Interviewer: The target is a predicted nicotinamide N-methylase from Carboxydocella, or possibly one domain of it.

Target sequence: MELELVSWQGKKRSFQLYRVRDLDTLLAQVETDEDIPFWAELWPAAEGLALWLEARPELVQGKRALELGCGLGLVGLVAAANGAEVVQTDFVPAALELAGRNARANGLEQLTWQLLDWRQHRKLGEFQLILGSDLFYEPGLHEDLLATLELNLAPSGHCLFSDPGREGAQAFVRLLEQRSWQIEKTKVEKIDIIQARRGDHENSYPGE

Starting minibinder sequence: MKKLTVKVFELGGKVYAFFISPSGKKIVMEIEKDFTEEELLEKMKEESGENIEKKDILEVEFLGYEPKKN

Structure prediction before any mutation:
């Protein structure tokens, strides 16, 4: 797998990122839709969440975070640079290898990597923060994603997601609301930032 | 007649279609962002070398790609 090194410029610092130089080799290996190498791209939703977190270090500092669908790992790198302990996950082994290389390229040591298929409903720990960008494009996995969130979110924890506003994300937000999760949305440029917390247990229920 | 699902996705700033041809060939091909059904079918015939007709396509599925809204 041939890699190139690029620099991603945040508002406060830059990050060195290895990424696949030539996607055509990966595309030639596609035999099913699960082989489509979405993990190899730096997506606008990941950049948006990274910028949003960089501006808000208090959201991640000192917290144990789980990153879902990490791809190149940018979001988790920014969280770790701002003081989180991050477990980065993806269902593609090559994505985790690349994310690990990217952590080392930036001298960041408080990250670990674990293969995670949401369909397995695995508990990896209790996380004060769950992060993810561009997670919602397969509606058939939405129940498995929700189960994964419920197994891994600490009692007072919350989730931070980003998405360019696609239909899949709207459907997942509706699923969370149906299950009494509390949702706050904002927009950074053209990227939705979605904050989600469990409802009805330890917090006042919003009147809306 | 065997029905085809065509999967359309964006990667690296380019748009692609993936399908399995009637004879079982696995084809990934670059397509235009604003493709028409006719353009998609023509490219499918060209890339597979097979006589694929519009009636052979069951659906066009979009994976992480959103076409222009109608």
């Amino acid at each position: 797998m041939e890699l190139e090194l690029v620099s991603w410029q945040g508002k406060k610092r830059s990050f060195q990122l290895y990424r696949v130089r030539d996607l055509d080799t990966l595309l030639a290996q596609v035999e099913t839709d699960e082989d489509i190498p979405f993990w190899a791209e730096l997506w606008p939703a990941a950049e948006g969440l990274a910028l949003w977190l960089e501006a808000r270090p208090e959201l991640v500092q000192g917290k144990r975070a789980l990153e879902l669908g990490c791809g190149l790992g940018l979001v988790g790198l920014v969280a770790a640079a701002n003081g989180a302990e991050v477990v980065q996950t993806d269902f593609v082994p090559a994505a985790l290898e690349l994310a690990g290389r990217n952590a080392r390229a930036n001298g960041l040591e408080q990250l670990t990597w674990q293969l995670l298929d949401w369909r397995q409903h695995r508990k990896l720990g209790e996380f004060q923060l769950i992060l993810g960008s561009d997670l919602f494009y397969e509606p058939g996995l939405h129940e498995d994603l929700l189960a994964t969130l419920e197994l891994n979110l600490a009692p007072s924890g919350h989730c931070l997601f980003s998405d360019p506003g696609r239909e899949g994300a709207q459907a997942f937000v509706r699923l969370l609301e149906q299950r009494s999760w509390q949702i706050e949305k904002t927009k950074v440029e053209k990227i939705d930032i979605i904050q989600a917390r469990r409802g009805d247990h330890e917090n006042s229920y919003p009147g809306e | 007649m065997k029905k085809l699902t065509v999967k359309v996705f964006e990667l690296g700033g380019k748009v692609y279609a993936f399908f399995i041809s009637p004879s079982g060939k696995k084809i990934v091909m670059e397509i235009e962002k604003d493709f028409t059904e006719e353009e998609l079918l023509e490219k499918m015939k060209e890339e597979s070398g097979e006589n694929i007709e519009k009636k052979d396509i069951l659906e066009v599925e979009f994976l992480g790609y959103e076409p222009k809204k109608n």

Designer: All the structures and effects here are computed predictions, judged at the binding interface rather than measured.

Interviewer: The first round gives the binder I20V, K26P and L63M. What happens?

Designer: Together they are predicted to improve binding, and they become the template. In a binder loop, L63 rests against target F38, while the longer, flexible methionine also reaches I36. Binder L11 gains contact with target F38 and E41. Proline keeps position 26 against target E31, and position 20 has no lasting contact either way. Fuller hydrophobic packing may explain the gain, but no mutation can be credited alone.

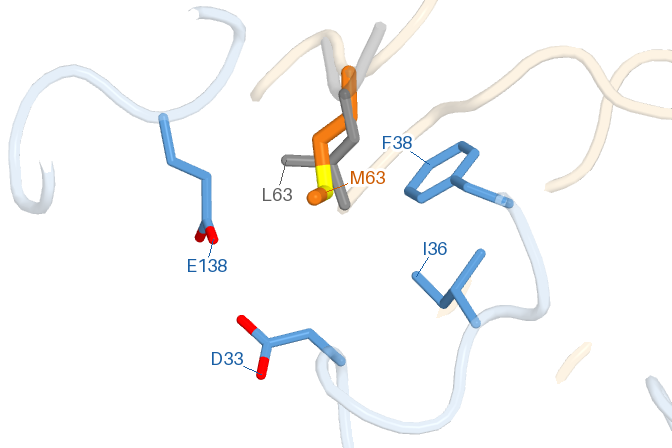
L63M near target I36 and F38, with the old side chain in gray, the new one in orange and target residues in blue. These views use one predicted model apiece and draw its polar contacts as dashes; the discussion ignores those that don't recur across predictions.

Interviewer: What about L11P, Y16F, F18M and M63N?

Designer: The predicted effect is strongly negative, with no reliable binding pose. Binder L11, on the first strand, had been packed among target L23, L27, P37, F38, E41 and W43. Proline could disrupt that strand, and asparagine is a polar replacement for M63's hydrophobic contacts, though any of the mutations could contribute.

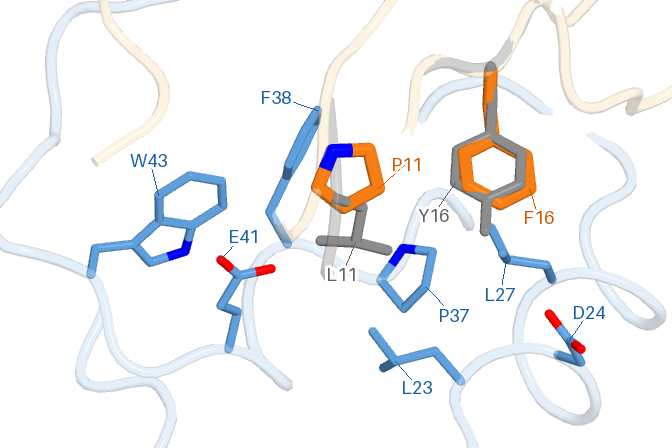
L11P and Y16F laid onto the earlier pose, near target L23, L27, P37 and W43.

Interviewer: And Y65N by itself?

Designer: Predicted binding is essentially unchanged, so the template stays. The tyrosine in this binder loop has no consistent target contact. Asparagine touches target W43 and hydrogen bonds to R166, but these additions bring no evident benefit.

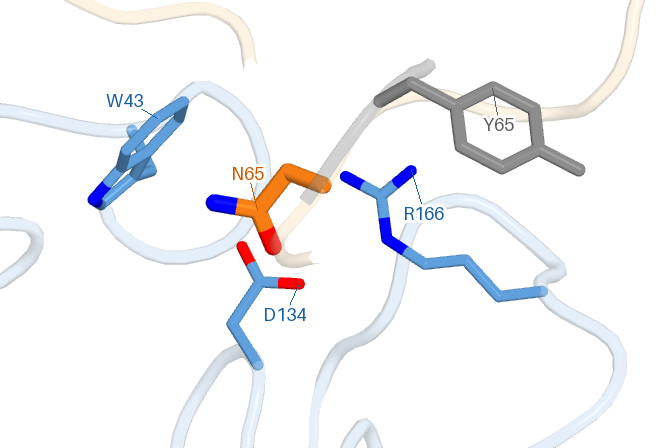
Y65N with target W43, D134 and R166.

Interviewer: How does F9Y fare?

Designer: It is predicted to impair binding severely and is dropped. On the binder's first strand, either ring packs against target L27, I36 and F38. Elsewhere, binder L11 loses target L27 and binder M63 gains target Y137. The contacts hardly account for so large a loss, but the added hydroxyl may be costly to bury among hydrophobic side chains.

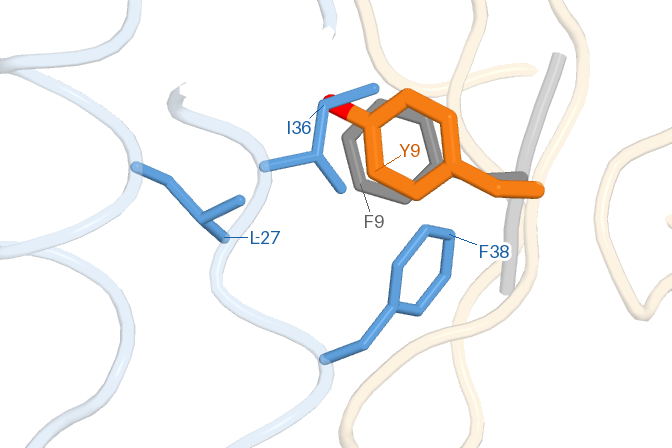
F9Y with target L27, I36 and F38.

Interviewer: What does G12F do?

Designer: Its predicted effect is neutral, and it isn't kept. Binder G12, in a loop, makes a backbone hydrogen bond to target E41. Phenylalanine preserves it and packs against target L23, A40 and E41. Meanwhile binder L11 loses touch with target L27 and E41, which may offset the gain.

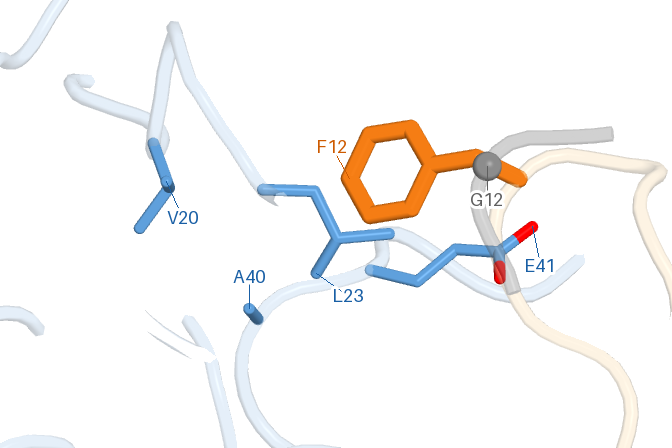
G12F with target V20, L23, A40 and E41.

Interviewer: Take L11V, F18V and P26M together.

Designer: Predicted binding suffers badly, and the template stands. The binder adopts a different pose. Its V11 leaves the leucine's hydrophobic site for target E138, V18 moves from the target's V30 to D33 stretch onto L27 and I36, and M26 lands among target P37, F38, E41 and W43. Shrinking two interface side chains may remove what holds the original arrangement.

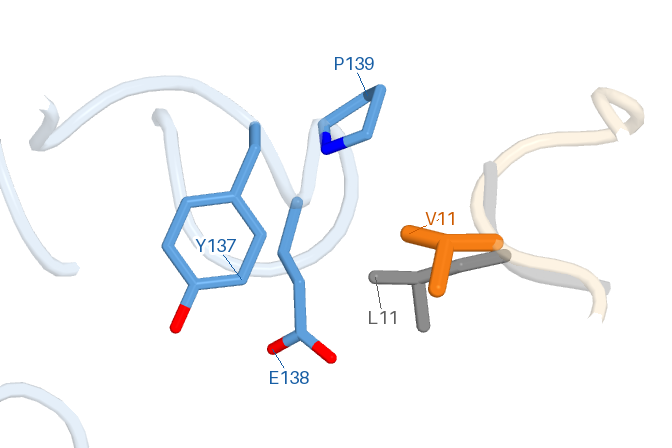
L11V near target Y137, E138 and P139, with the old binder laid onto the new pose.

Interviewer: And F9V alone?

Designer: The predicted effect is heavily negative, so it is discarded. No dependable pose emerges. Valine is hydrophobic, but probably too short to fill the space between target L27, I36 and F38. Taken with F9Y, this suggests that the site needs both bulk and a nonpolar tip.

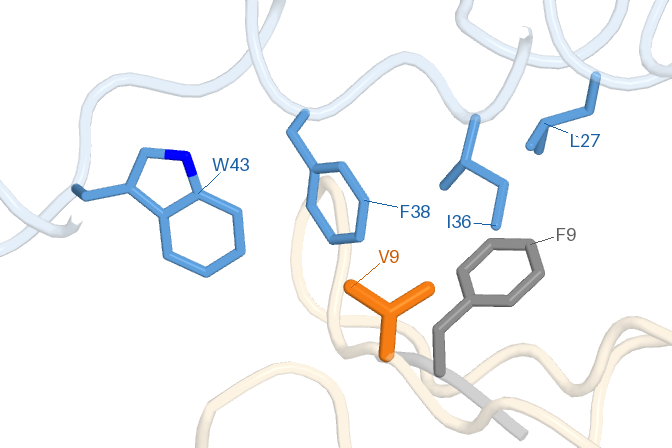
F9V with target L27, I36, F38 and W43.

Interviewer: Next are F18R, P26D, V28I and E66Y.

Designer: That set is predicted to impair binding greatly and is left behind. F18, on the binder's second strand, lies along target V30, E31, T32 and D33. Arginine forms a salt bridge with D33 and a hydrogen bond to the E31 backbone, but gives up V30. Binder D26 only grazes the similarly charged target E31, and binder I28 keeps target V30 but loses L27. Position 66 stays marginal, while binder Y65 gains target W43, D134 and R166. The new contacts apparently cannot make up for the lost packing.

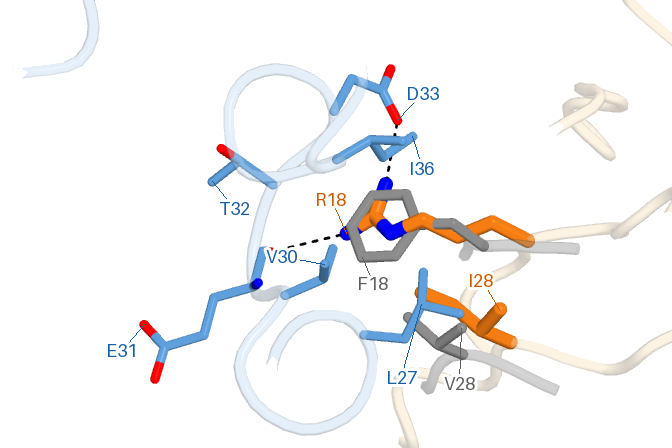
F18R and V28I with target L27, V30, E31, T32 and D33.

Interviewer: What comes of G12Y?

Designer: This mutation is predicted to improve binding, and it joins the template. Tyrosine retains the backbone hydrogen bond to target E41, packs against R19, V20, L23 and E41, and adds hydrogen bonds to the backbones of V20 and A40. Binder L11 does lose target L27. Since phenylalanine makes no predicted difference here, the hydroxyl's hydrogen bonding is the likely advantage.

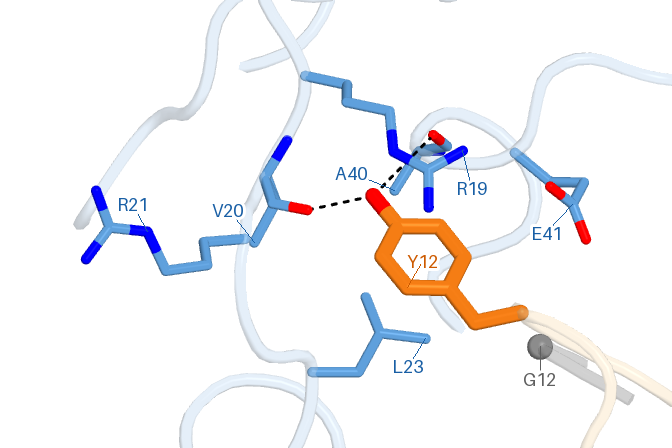
G12Y with target R19, V20, L23, A40 and E41.

Interviewer: Then F9L, E10V, Y12G and M63F?

Designer: The predicted effect is sharply negative, leaving no credible pose, and the template is unchanged. Y12G removes the tyrosine's interactions, F9L removes the ring from the target's hydrophobic patch, and M63F puts a rigid ring where methionine meets target I36 and F38. Binder E10 had only brushed target W43. Earlier designs dock with G12, so that reversal alone is unlikely to explain the result.

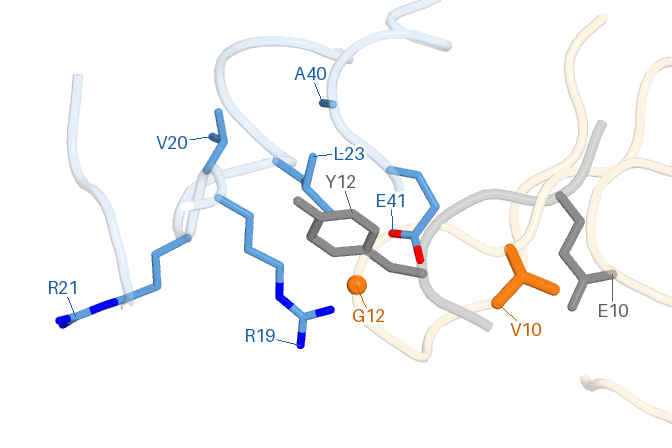
Y12G and E10V, shown with target R19, V20, L23, A40 and E41.

Interviewer: What about K7I, L11R, Y12F and F18Y?

Designer: They are predicted to impair binding drastically, and none is kept. Again the pose is uncertain. K7I removes the binder's salt bridge to target D33, and L11R puts a charge where leucine meets target L23, P37, F38 and W43. Position 12 loses its hydroxyl and position 18 gains one. Burying arginine is a plausible cause, but it isn't isolated.

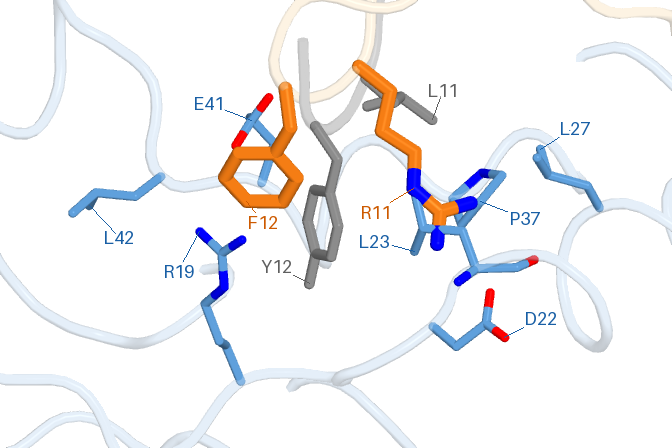
L11R and Y12F laid onto the earlier pose, near target R19, L23, P37 and E41.

Interviewer: How does E66Y do on its own?

Designer: It leaves predicted binding about the same and isn't adopted. In this template, the binder's loop residue E66 touches target R166 and E167 and hydrogen bonds to the E167 backbone, but also sits near E167's negative charge. Tyrosine makes no persistent contact, so lost attraction and relieved repulsion may cancel.

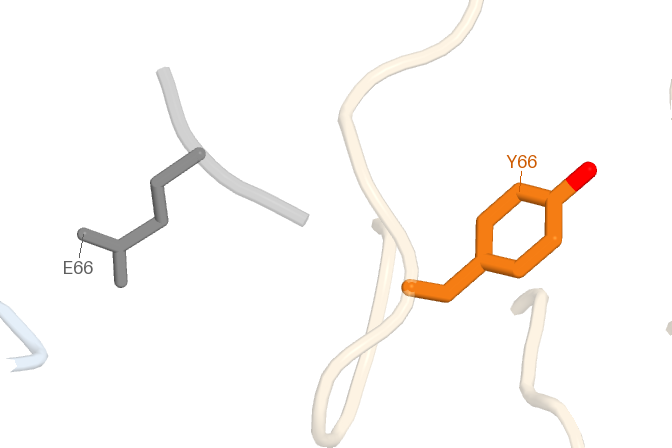
E66Y, with the old binder laid onto the new pose and no target residue close enough to draw.

Interviewer: And G64S, in the same loop?

Designer: The predicted effect is negligible, so glycine stays. Binder G64 only skims target R166, whereas serine packs against F38 and W43 and makes a backbone hydrogen bond to R166. As with Y65N, extra contacts from this loop need not help.

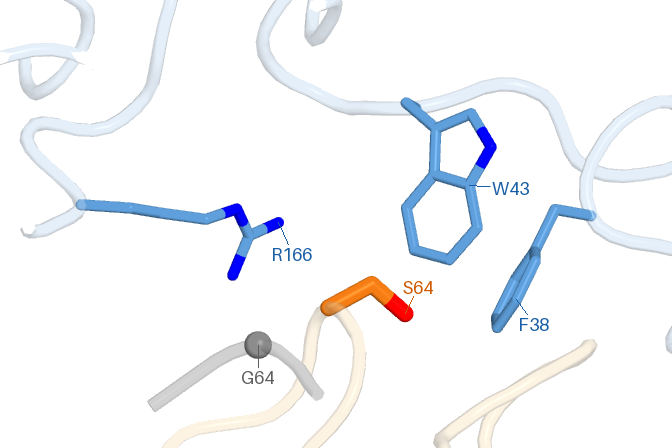
G64S with target F38, W43 and R166.

Interviewer: What happens with L11M, F18Q and P26Q?

Designer: Predicted binding falls steeply, and the template holds. Binder M11 keeps the leucine's partners and adds target E41, and Q26 still touches target E31. Binder K7 even gains a salt bridge to target E138, and M63 reaches target Y137. But Q18 abandons the target's V30 to D33 stretch and touches only I36. That makes the loss of the F18 ring the leading suspect.

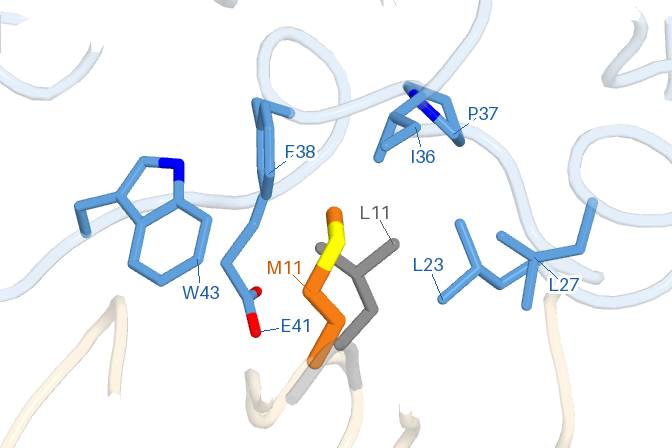
L11M with target L23, P37, F38, E41 and W43.

Interviewer: Now G64N, Y65N, P67E and K68P.

Designer: The predicted effect is positive, and all four enter the template. Binder N64 packs against target F38, where glycine had only a faint contact with R166. Position 65 loses its own faint contact with target R166, and positions 67 and 68 have no regular contact before or after. Moving the proline and replacing the glycine may reshape the loop, but the contacts don't settle the cause.

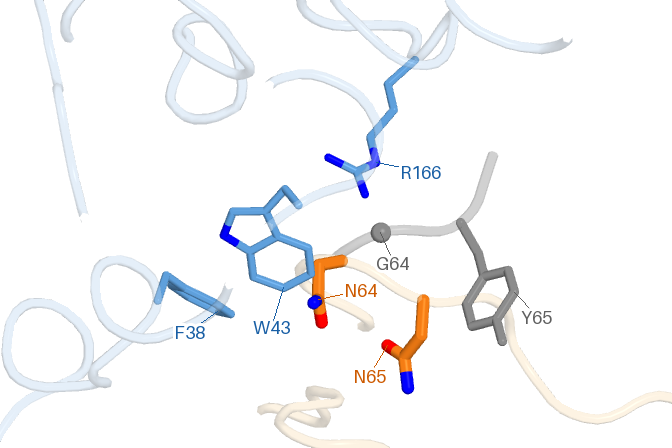
G64N and Y65N with target F38, W43 and R166.

Interviewer: What does Y12D do?

Designer: It is predicted to impair binding, so tyrosine stays. Aspartate keeps the backbone hydrogen bond to target E41 and contact with L23. It loses the packing on target R19 and V20 and the hydrogen bonds to the V20 and A40 backbones. It is probably too short to reach them, and its charge may sit poorly near E41.

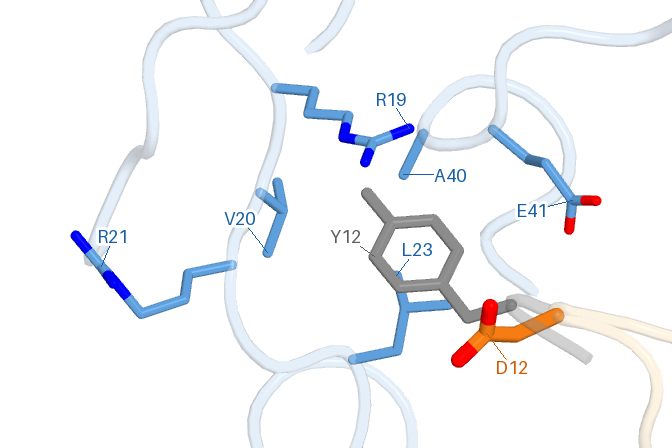
Y12D with target R19, V20, L23, A40 and E41.

Interviewer: And Y16F, F18Q and N64F?

Designer: Their predicted effect is strongly negative, and they aren't carried forward. Binder F16 packs on target L27 just as tyrosine does, but Q18 makes only glancing contact with target V30 to D33 and I36. Binder F64 loses target F38 and scarcely reaches R166, while M63 loses target I36. Every round that replaces F18 fares much worse, though always with other mutations alongside.

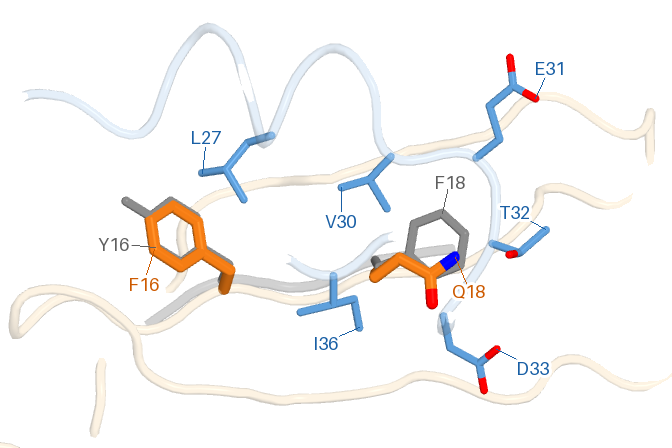
F18Q and Y16F with target L27, V30, E31, T32 and D33.

Interviewer: Which design comes out best overall?

Designer: The one combining I20V, K26P, L63M, G12Y, G64N, Y65N, P67E and K68P. It is predicted to bind far better than the starting design, with a confidently modelled interface.

Final sequence: MKKLTVKVFELYGKVYAFFVSPSGKPIVMEIEKDFTEEELLEKMKEESGENIEKKDILEVEFMNNEEPKN

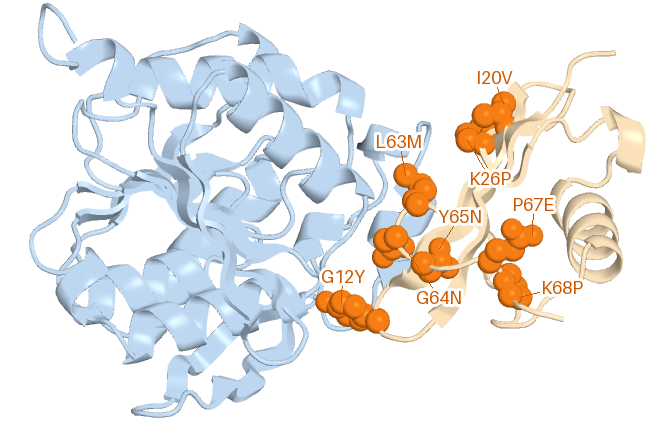
The whole final complex, with the target in pale blue, the binder in pale orange and side chains that differ from the start as orange spheres.

Interviewer: So what does this target want from a binder?

Designer: The predictions favor a hydrophobic strand with a hydrogen-bonding aromatic residue just beyond it. The clearest evidence is for phenylalanine at binder position 9, against target L27, I36 and F38, and tyrosine at 12, reaching the target's V20 and A40 backbones.

Evidence from combined mutations favors leucine at binder position 11, among target L23, P37, F38 and W43, and phenylalanine at 18, along target V30 to D33. Around them, the modelled interface has binder M63 on target I36 and F38, binder Y16 and V28 on target L27, and binder K7 paired with target D33. Binder positions 64 to 66 tolerate some substitutions, and added contacts there don't reliably pay.

The predictions argue against shrinking position 9 or giving it a hydroxyl, and against aspartate at 12. Less directly, they discourage proline, charge or a smaller side chain at 11, and trading the ring at 18 for polar contacts.